Minibinder variants against a YkuS family protein from Petroclostridium

Target sequence: MGKKIAIEPALTPVKDFLNEKGYNVVSLTHGMRKDSTDYKQFDAIVVTGMSDDFAGMEDTKTDAVVIDASGLTPAQVENEIRTRTK

Starting binder sequence: DDEMAELLFKLFDRGFEKLRELAKKEGVPEEEIEKEQDANTAFVYVALVRGYSVEEFLEKFENIMRRIVRKFKLPPEYLEEIMEAVRKVAREN

Backbone model:
Amino acid sequence: MGKKIAIEPALTPVKDFLNEKGYNVVSLTHGMRKDSTDYKQFDAIVVTGMSDDFAGMEDTKTDAVVIDASGLTPAQVENEIRTRTK
Amino acid sequence: DDEMAELLFKLFDRGFEKLRELAKKEGVPEEEIEKEQDANTAFVYVALVRGYSVEEFLEKFENIMRRIVRKFKLPPEYLEEIMEAVRKVAREN
């Protein structure tokens, strides 16, 4: 349960749930960026609204998986994290 | 890799810089544009993880800008002004 999760700022219920489960959750804002390689630290990136790009789980640049939270409960998002980032 | 990340963030930041400039002319508070930029920052991270080309990034980014222009009822021609500013940076890099 030590995985590092990037999440859109608006997904507060998901963020709170994952924090309670012991994940290290970081809300992405334009001002939090520390350097150009910052994206490599995350095990998963949780977003909404990526319906136009469903090319699947591609990890060509990092091991991170992208999880579309649209229509998912916080528990379902965690399940995606557990099963896809093992 | 580091170069692509620097470029995509540069394109993203340039688009929001231009949007902020144009939205200010229409009386949209700067903090509303800041909220939009924060809300859409994850897109750059996804683009990097999935290995988007610059062309794919710009296509999706244009959709983001279109939504924002419509949300704040900005003149429709601003979309092209924003995207031209962004494409100029892309051509120079």
């Amino acid at each position: 349960m030590g995985k590092k999760i990037a999440i859109e700022p608006a997904l507060t219920p998901v963020k709170d749930f994952l924090n309670e489960k012991g994940y290290n959750v970081v809300s992405l804002t334009h001002g939090m960026r520390k350097d150009s390689t910052d994206y490599k630290q995350f095990d998963a990136i949780v977003v909404t609204g990526m319906s136009d790009d469903f090319a699947g789980m591609e990890d060509t640049k990092t091991d991170a998986v992208v999880i579309d939270a649209s229509g998912l409960t916080p528990a379902q998002v965690e399940n995606e994290i557990r099963t896809r980032t093992k | 890799d580091d170069e692509m990340a620097e470029l995509l963030f540069k394109l993203f930041d340039r688009g929001f810089e231009k949007l902020r400039e144009l939205a200010k002319k229409e009386g949209v508070p700067e903090e509303e544009i800041e909220k939009e930029q924060d809300a859409n920052t994850a897109f750059v991270y996804v683009a990097l993880v999935r290995g988007y080309s610059v062309e794919e990034f710009l296509e999706k980014f244009e959709n983001i800008m279109r939504r924002i222009v419509r949300k704040f009822k900005l003149p429709p021609e601003y979309l092209e002004e924003i995207m031209e500013a962004v494409r100029k940076v892309a051509r120079e890099n």

Every structure and binding outcome described here is a computational prediction, not a measurement.

Variant 1. Following Val46Phe/Arg50Glu, the binder is predicted to hold the target less tightly. Both original residues sit on binder helix 2 and rest against target Val66, whereas the variant cannot be placed on the target with confidence. The ring may be too bulky, or the acid poorly suited to a nonpolar neighbor. The starting design remains the current lead.

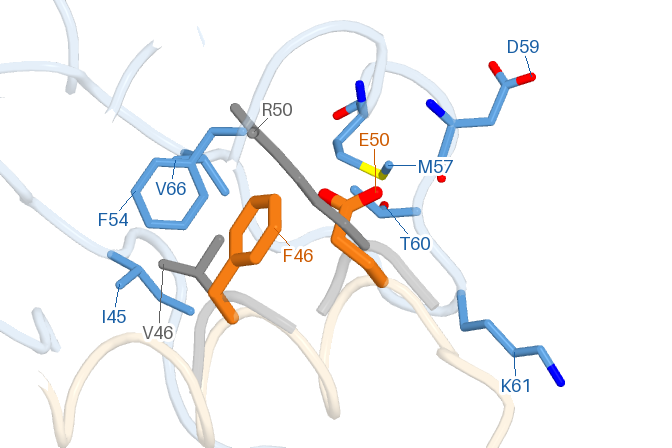
Val46Phe/Arg50Glu near target Ile45, Phe54, Met57 and Val66, with old side chains gray, new ones orange and target residues blue. Each close-up shows one of several predicted models, with close polar atoms joined by dashes; the discussion ignores those that don't recur across predictions.

Variant 2. For Thr41Ile/Leu48Met, predicted affinity is essentially unaltered. On helix 2, Ile41 keeps threonine's packing against target Leu28, Thr29 and His30 but gives up its hydrogen bond to the His30 backbone. Met48 covers target Tyr39 as leucine does. Preserved packing seems sufficient here, and neither mutation is kept.

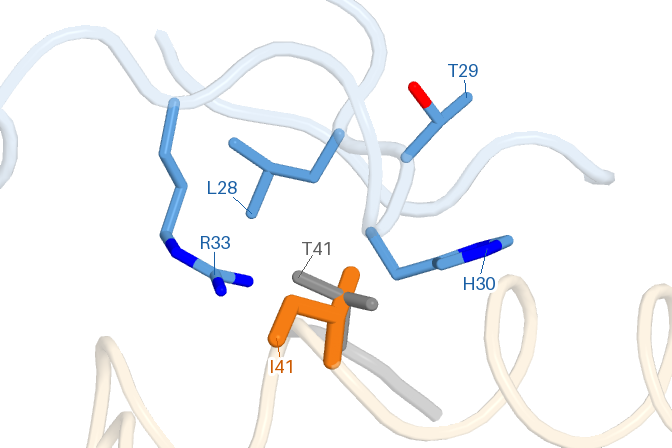
Thr41Ile beside target Leu28, Thr29, His30 and Arg33.

Variant 3. The computed change in binding for Gln37Trp is an increase. Both side chains lie against target His30 from helix 2, but the indole offers a broader, flatter surface, which plausibly suits the imidazole ring better. Binder Phe43 and Val49 also gain contact with target Met50 and Thr60, respectively, while binder Thr41 stops packing on His30. This variant becomes the current lead.

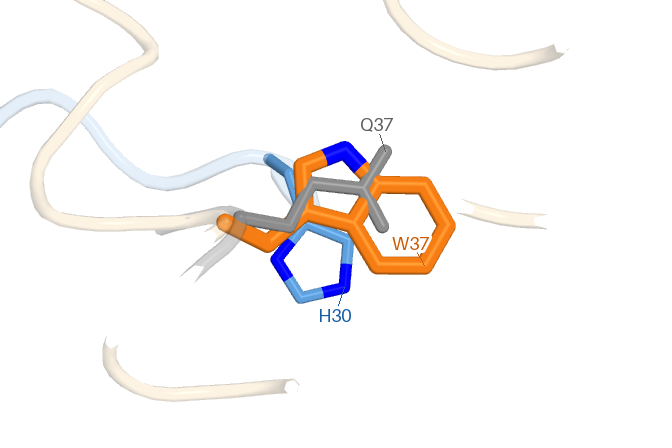
Gln37Trp next to target His30.

Variant 4. Introducing Asp38Ala lowers the binder's predicted affinity. Binder Asp38, on helix 2, packs against target Thr29 and hydrogen-bonds to target His30 through both backbone and side chain. Alanine has no polar side chain and only grazes target Pro9 and His30. The lost hydrogen bonds are a likely cause, and the aspartate stays.

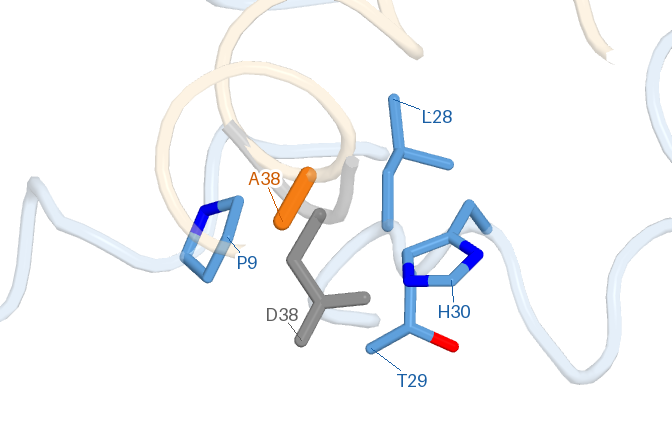
Asp38Ala with target Pro9, Leu28, Thr29 and His30.

Variant 5. With Asp38Leu/Gly51His, the binder is expected to bind less tightly. Leu38 touches target Pro9 and Thr29 but cannot hydrogen-bond to target His30, and binder Glu34 loses its bond to that histidine too. In the loop after helix 2, His51 gains a hydrogen bond to target Asp63, where glycine only skims target Lys61. That gain apparently fails to compensate, and the pair is dropped.

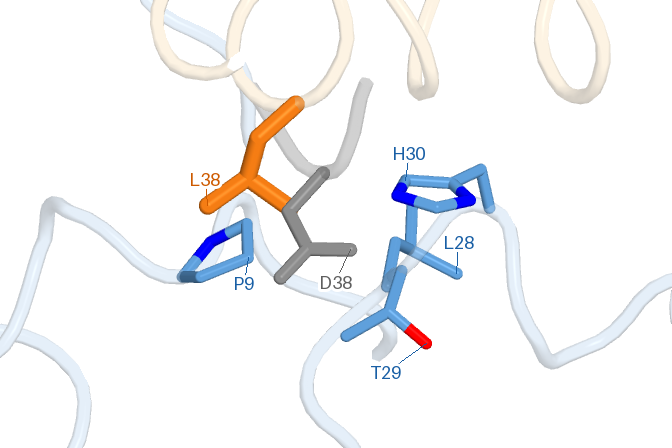
Asp38Leu among target Pro9, Leu28, Thr29 and His30.

Variant 6. Modelled affinity for Ala39Asn is about the same as the current lead's. Binder Ala39, on helix 2, brushes target Glu8, and asparagine extends this faint contact to target Pro9 and Ala10. The position appears peripheral, so the alanine remains.

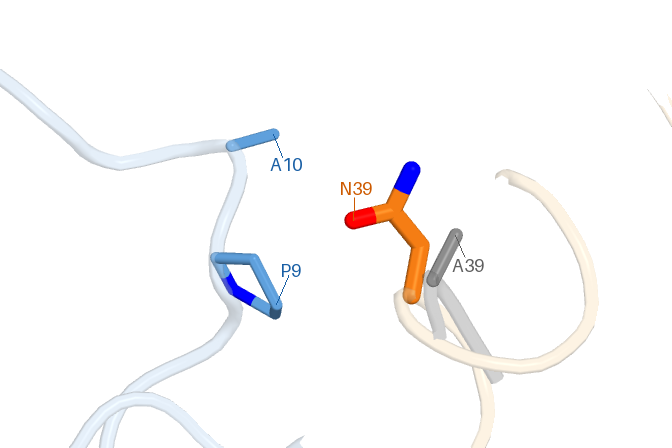
Ala39Asn near target Pro9 and Ala10.

Variant 7. For Glu34Thr/Val49Thr/Arg50Pro, the prediction is a large decrease in binding. The shorter Thr34 loses the hydrogen bond to target His30. Binder Val49 packs on target Ile45, Thr60 and Ala64 and makes a backbone hydrogen bond with target Lys61, whereas Thr49 meets only target Thr62. Pro50 abandons arginine's contacts with target Phe54 and Met57 and may distort the end of helix 2. Any of these could contribute, and none is kept.

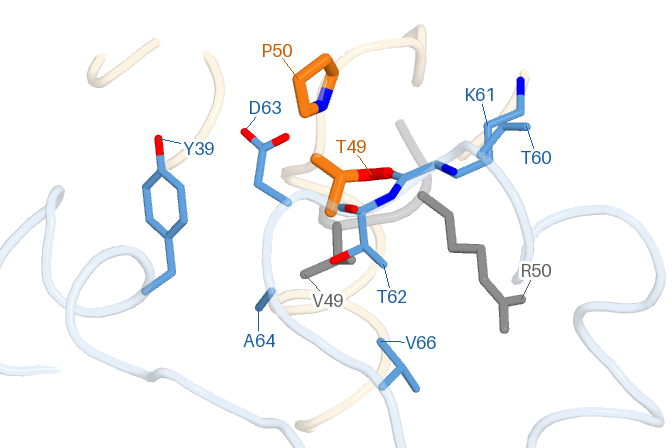
Val49Thr and Arg50Pro facing target Tyr39, Thr60, Lys61, Thr62, Ala64 and Val66.

Variant 8. Introducing Ala5Arg/Val46Tyr/Arg50Lys sharply lowers predicted affinity. In the current lead, Ala5 on helix 1 fits against target Ser36 and Tyr39, Val46 against target Phe54 and Val66, and Arg50 against target Phe54 and Met57. The variant has no reliable bound arrangement. As in variant 1, an aromatic ring at binder position 46 may crowd the interface, though neither variant isolates it. The current lead stands.

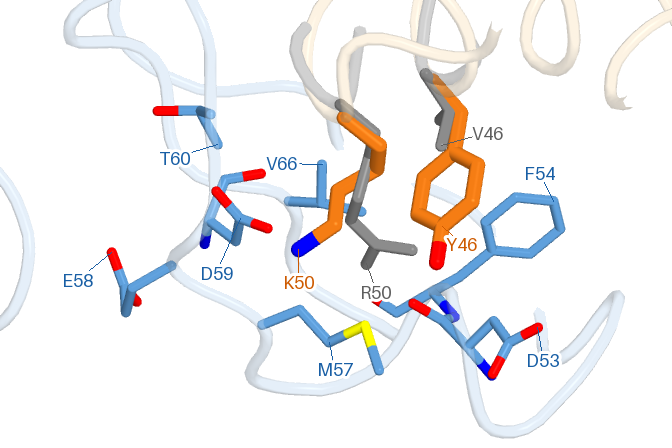
Val46Tyr and Arg50Lys laid onto the earlier design's pose, near target Phe54, Met57 and Val66.

Variant 9. Following Ala39Asn/Arg50His, the binder is predicted to bind about as tightly as the current lead. Asn39 now hydrogen-bonds to the backbone of target Ala10. His50 gives up target Phe54, packs on target Met57, Thr60 and Val66, and hydrogen-bonds to the Met57 backbone. The new bonds may only repay the cost of shedding water from polar groups. Neither mutation is adopted.

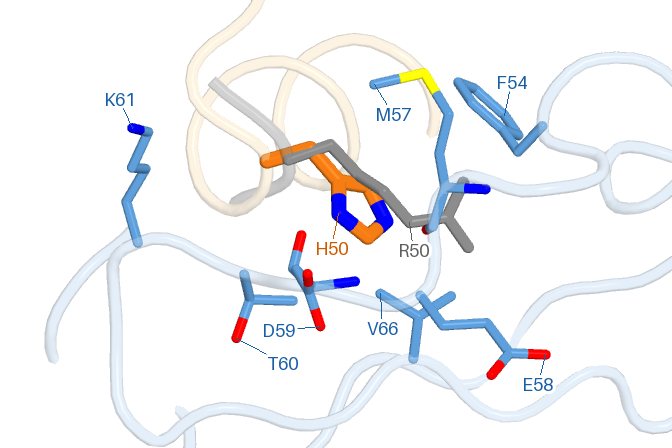
Arg50His with target Phe54, Met57, Thr60 and Val66.

Variant 10. Computed affinity for Asp38Asn/Phe43Ile is roughly unchanged. Asn38 retains the packing on target Thr29 and the hydrogen bond to the target His30 backbone, losing the bond to its side chain. This suggests that the backbone bond matters more than the negative charge. On helix 2, Ile43 contacts target Phe54 where phenylalanine contacts target Met50. The current lead is retained.

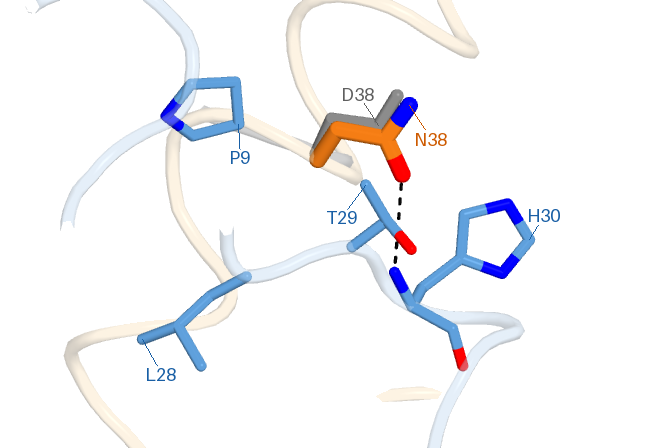
Asp38Asn alongside target Pro9, Leu28, Thr29 and His30.

Variant 11. No appreciable change in binding is predicted for Phe9Trp. Binder Phe9, on helix 1, has no consistent target contact in the current lead. Tryptophan reaches target Arg33 and Ser36 and hydrogen-bonds to the Ser36 backbone, but binder Ala5 loses touch with target Tyr39. These effects may cancel, and the mutation is left out.

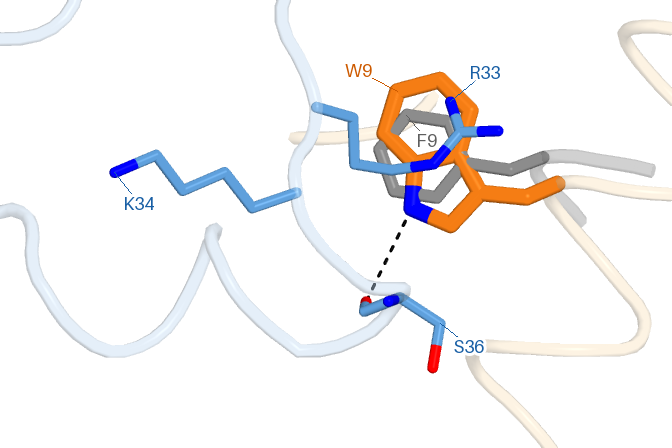
Phe9Trp beside target Arg33, Lys34 and Ser36.

Variant 12. Introducing Val46Ile leaves expected affinity about where it is. Isoleucine keeps valine's contacts with target Phe54 and Val66 and adds the target strand residues Ile45 and Val47. This hydrophobic patch seems to have room for a slightly larger branched side chain without rewarding it. Valine stays.

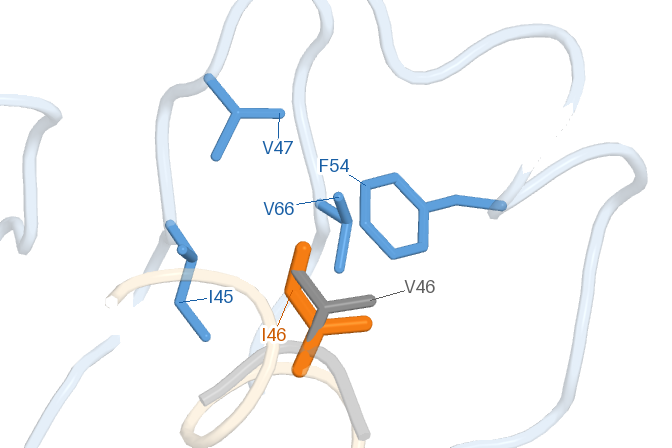
Val46Ile against target Ile45, Val47, Phe54 and Val66.

Variant 13. After Asp38Ile, the binder is predicted to bind less tightly. Isoleucine packs on target Pro9 but loses target Thr29 and the hydrogen bonds to target His30. Together with the alanine, leucine and asparagine variants, this suggests that nonpolar bulk cannot replace a polar partner for the His30 backbone. The mutation is discarded.

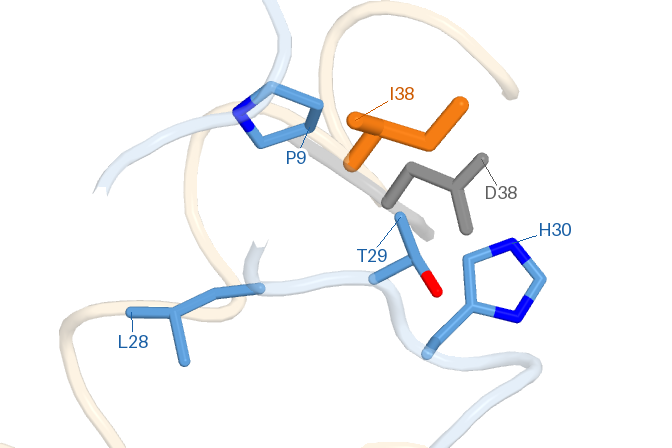
Asp38Ile near target Pro9, Leu28, Thr29 and His30.

Variant 14. For Glu34Arg/Tyr45Phe/Leu48Ile, modelled affinity is reduced. Arg34 makes only glancing contact with target His30, where glutamate forms a hydrogen bond. On helix 2, Phe45 keeps tyrosine's packing on target Leu28, Tyr39 and Phe42 but loses target Lys34, while Ile48 still meets Tyr39. The lost His30 bond and the missing tyrosine hydroxyl are both plausible causes. The current lead is unchanged.

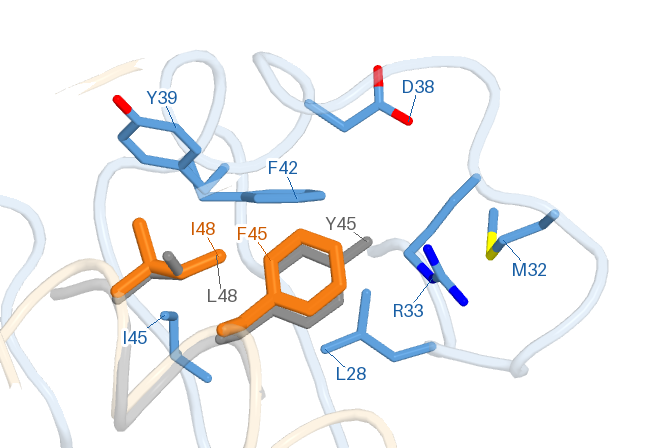
Tyr45Phe and Leu48Ile with target Leu28, Asp38, Tyr39 and Phe42.

Variant 15. A large drop in binding is computed for Phe9Trp/Asp38Leu/Thr41Ala. No dependable complex emerges. Since Phe9Trp alone is neutral, suspicion falls on the helix 2 mutations: leucine cannot make the aspartate's hydrogen bonds to target His30, and alanine offers less surface than threonine to target Leu28 and Thr29. Both weaken the hold on the same target loop, it seems, and the set is dropped.

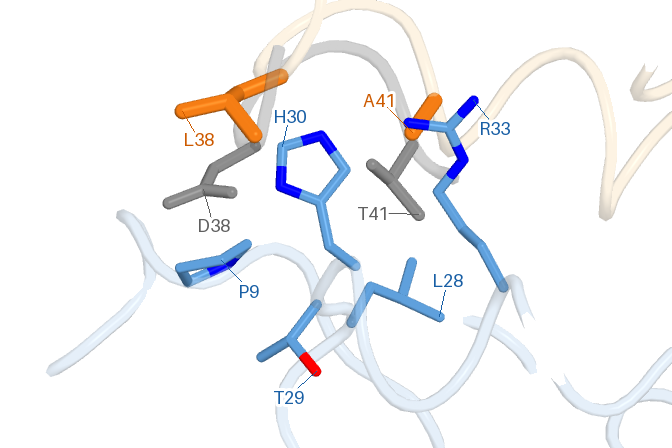
Asp38Leu and Thr41Ala by target Pro9, Leu28, Thr29 and His30.

Variant 16. Introducing Ala5Pro/Arg50Ile raises predicted affinity. Pro5 keeps alanine's contacts with target Ser36 and Tyr39, and proline is often tolerated near the start of a helix. Ile50 packs on target Met57, though not on Phe54 as arginine does, and a compact nonpolar side chain may suit this hydrophobic surface. Binder Thr41 also regains its packing on target His30. The credit cannot be divided, and both mutations enter the current lead.

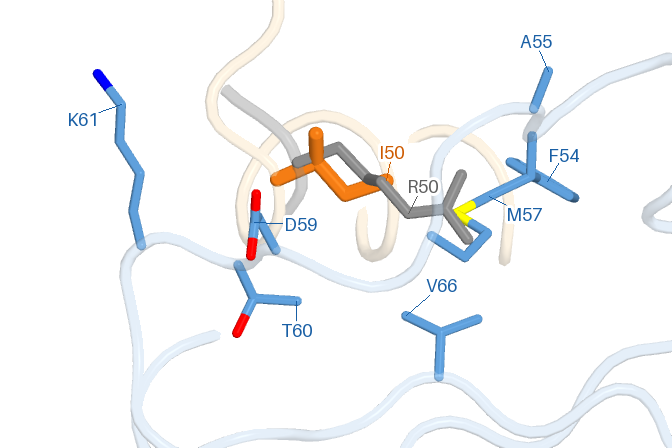
Arg50Ile near target Phe54, Met57, Thr60 and Val66.

Variant 17. Following Asp2Glu/Phe43Arg/Lys60Gln, the binder is expected to bind more tightly. Glu2, like aspartate, only grazes target Ser36. Arg43 preserves phenylalanine's packing on target Phe54 while adding salt bridges to target Glu8 and Asp53 and a hydrogen bond to the target Thr48 backbone. On helix 3, Gln60 packs on Phe54, where lysine merely brushes Asp53. Arginine's fit to this acidic, partly nonpolar site is the likeliest explanation, though it is not tested alone. All three are carried forward.

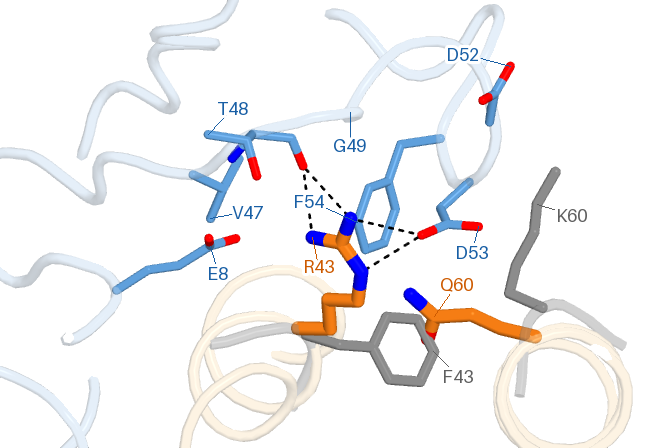
Phe43Arg and Lys60Gln with target Glu8, Thr48, Asp53 and Phe54.

Variant 18. Predicted affinity for Tyr45Glu is severely compromised. Binder Tyr45 packs among target Leu28, Tyr39 and Phe42 and hydrogen-bonds to target Asp38. With glutamate, the binder has no convincing placement. The mutation probably fails by removing the ring from a hydrophobic pocket and putting a negative charge near the target's aspartate. Tyrosine stays.

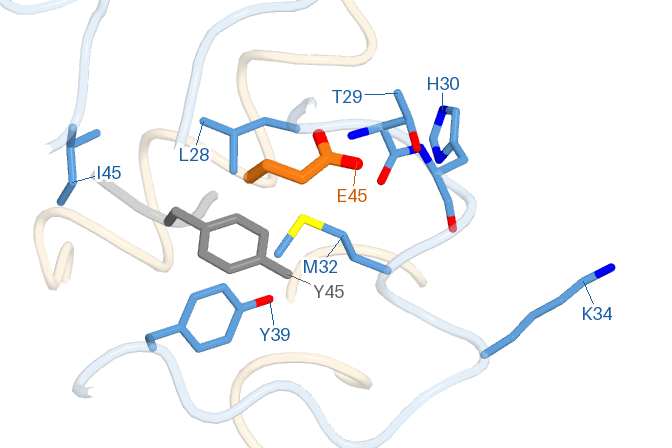
Tyr45Glu near target Leu28, Met32, Tyr39 and Ile45.

Variant 19. For Phe9Trp/Trp37Leu/Ile50Lys, binding is predicted to decrease greatly. Trp9 again reaches target Arg33 and Ser36. Leu37 still touches target His30 but lacks the indole's broad face, and binder Glu34 and Thr41 lose their hydrogen bonds to that residue. Lys50 packs on target Met57 and Val66 and hydrogen-bonds to the Met57 backbone, but leaves target Phe54. Undoing two previously adopted mutations probably outweighs the new contacts, and the variant is set aside.

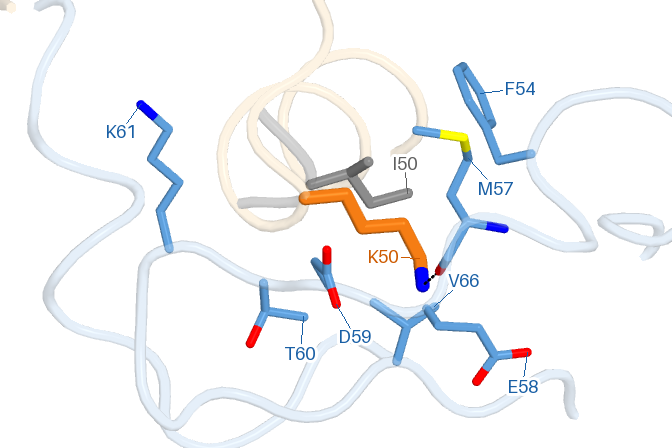
Ile50Lys with target Phe54, Met57, Thr60 and Val66.

The best design overall is variant 17, which carries Asp2Glu/Ala5Pro/Gln37Trp/Phe43Arg/Arg50Ile/Lys60Gln. It is predicted to bind far better than the starting design, with a confidently modelled interface.

Final binder sequence: DEEMPELLFKLFDRGFEKLRELAKKEGVPEEEIEKEWDANTARVYVALVIGYSVEEFLEQFENIMRRIVRKFKLPPEYLEEIMEAVRKVAREN

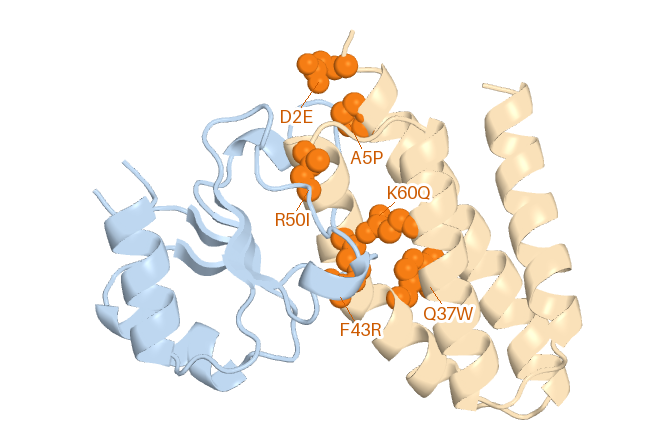
The final complex, with the target pale blue, the binder pale orange and side chains that differ from the start as orange spheres.

The predictions favor a binder whose helix 2 carries most of the interface. At the target's Leu28 to His30 loop, they favor tryptophan at binder position 37, a short polar partner for the His30 backbone at 38 (aspartate or asparagine), and threonine or isoleucine at 41. Glu34 looks worth keeping, though it is never changed alone. Binder Tyr45 suits the pocket of target Leu28, Tyr39 and Phe42, with its hydroxyl toward target Asp38, while binder Pro5 and Leu48 also cover Tyr39.

On the hydrophobic surface of target Ile45, Phe54, Met57 and Val66, the predictions favor branched nonpolar residues: valine or isoleucine at binder position 46, valine at 49 and isoleucine at 50. Beside it, the acidic target residues Glu8 and Asp53 are matched by binder Arg43, and binder Arg67 also pairs with Asp53.

The clearest things to avoid are nonpolar residues at binder position 38 and glutamate at 45. Aromatic rings at 46 and glutamate, proline or lysine at 50 also accompany weaker predicted binding, but only in combination with other mutations. Extra contacts at binder positions 9 and 39 bring no predicted benefit.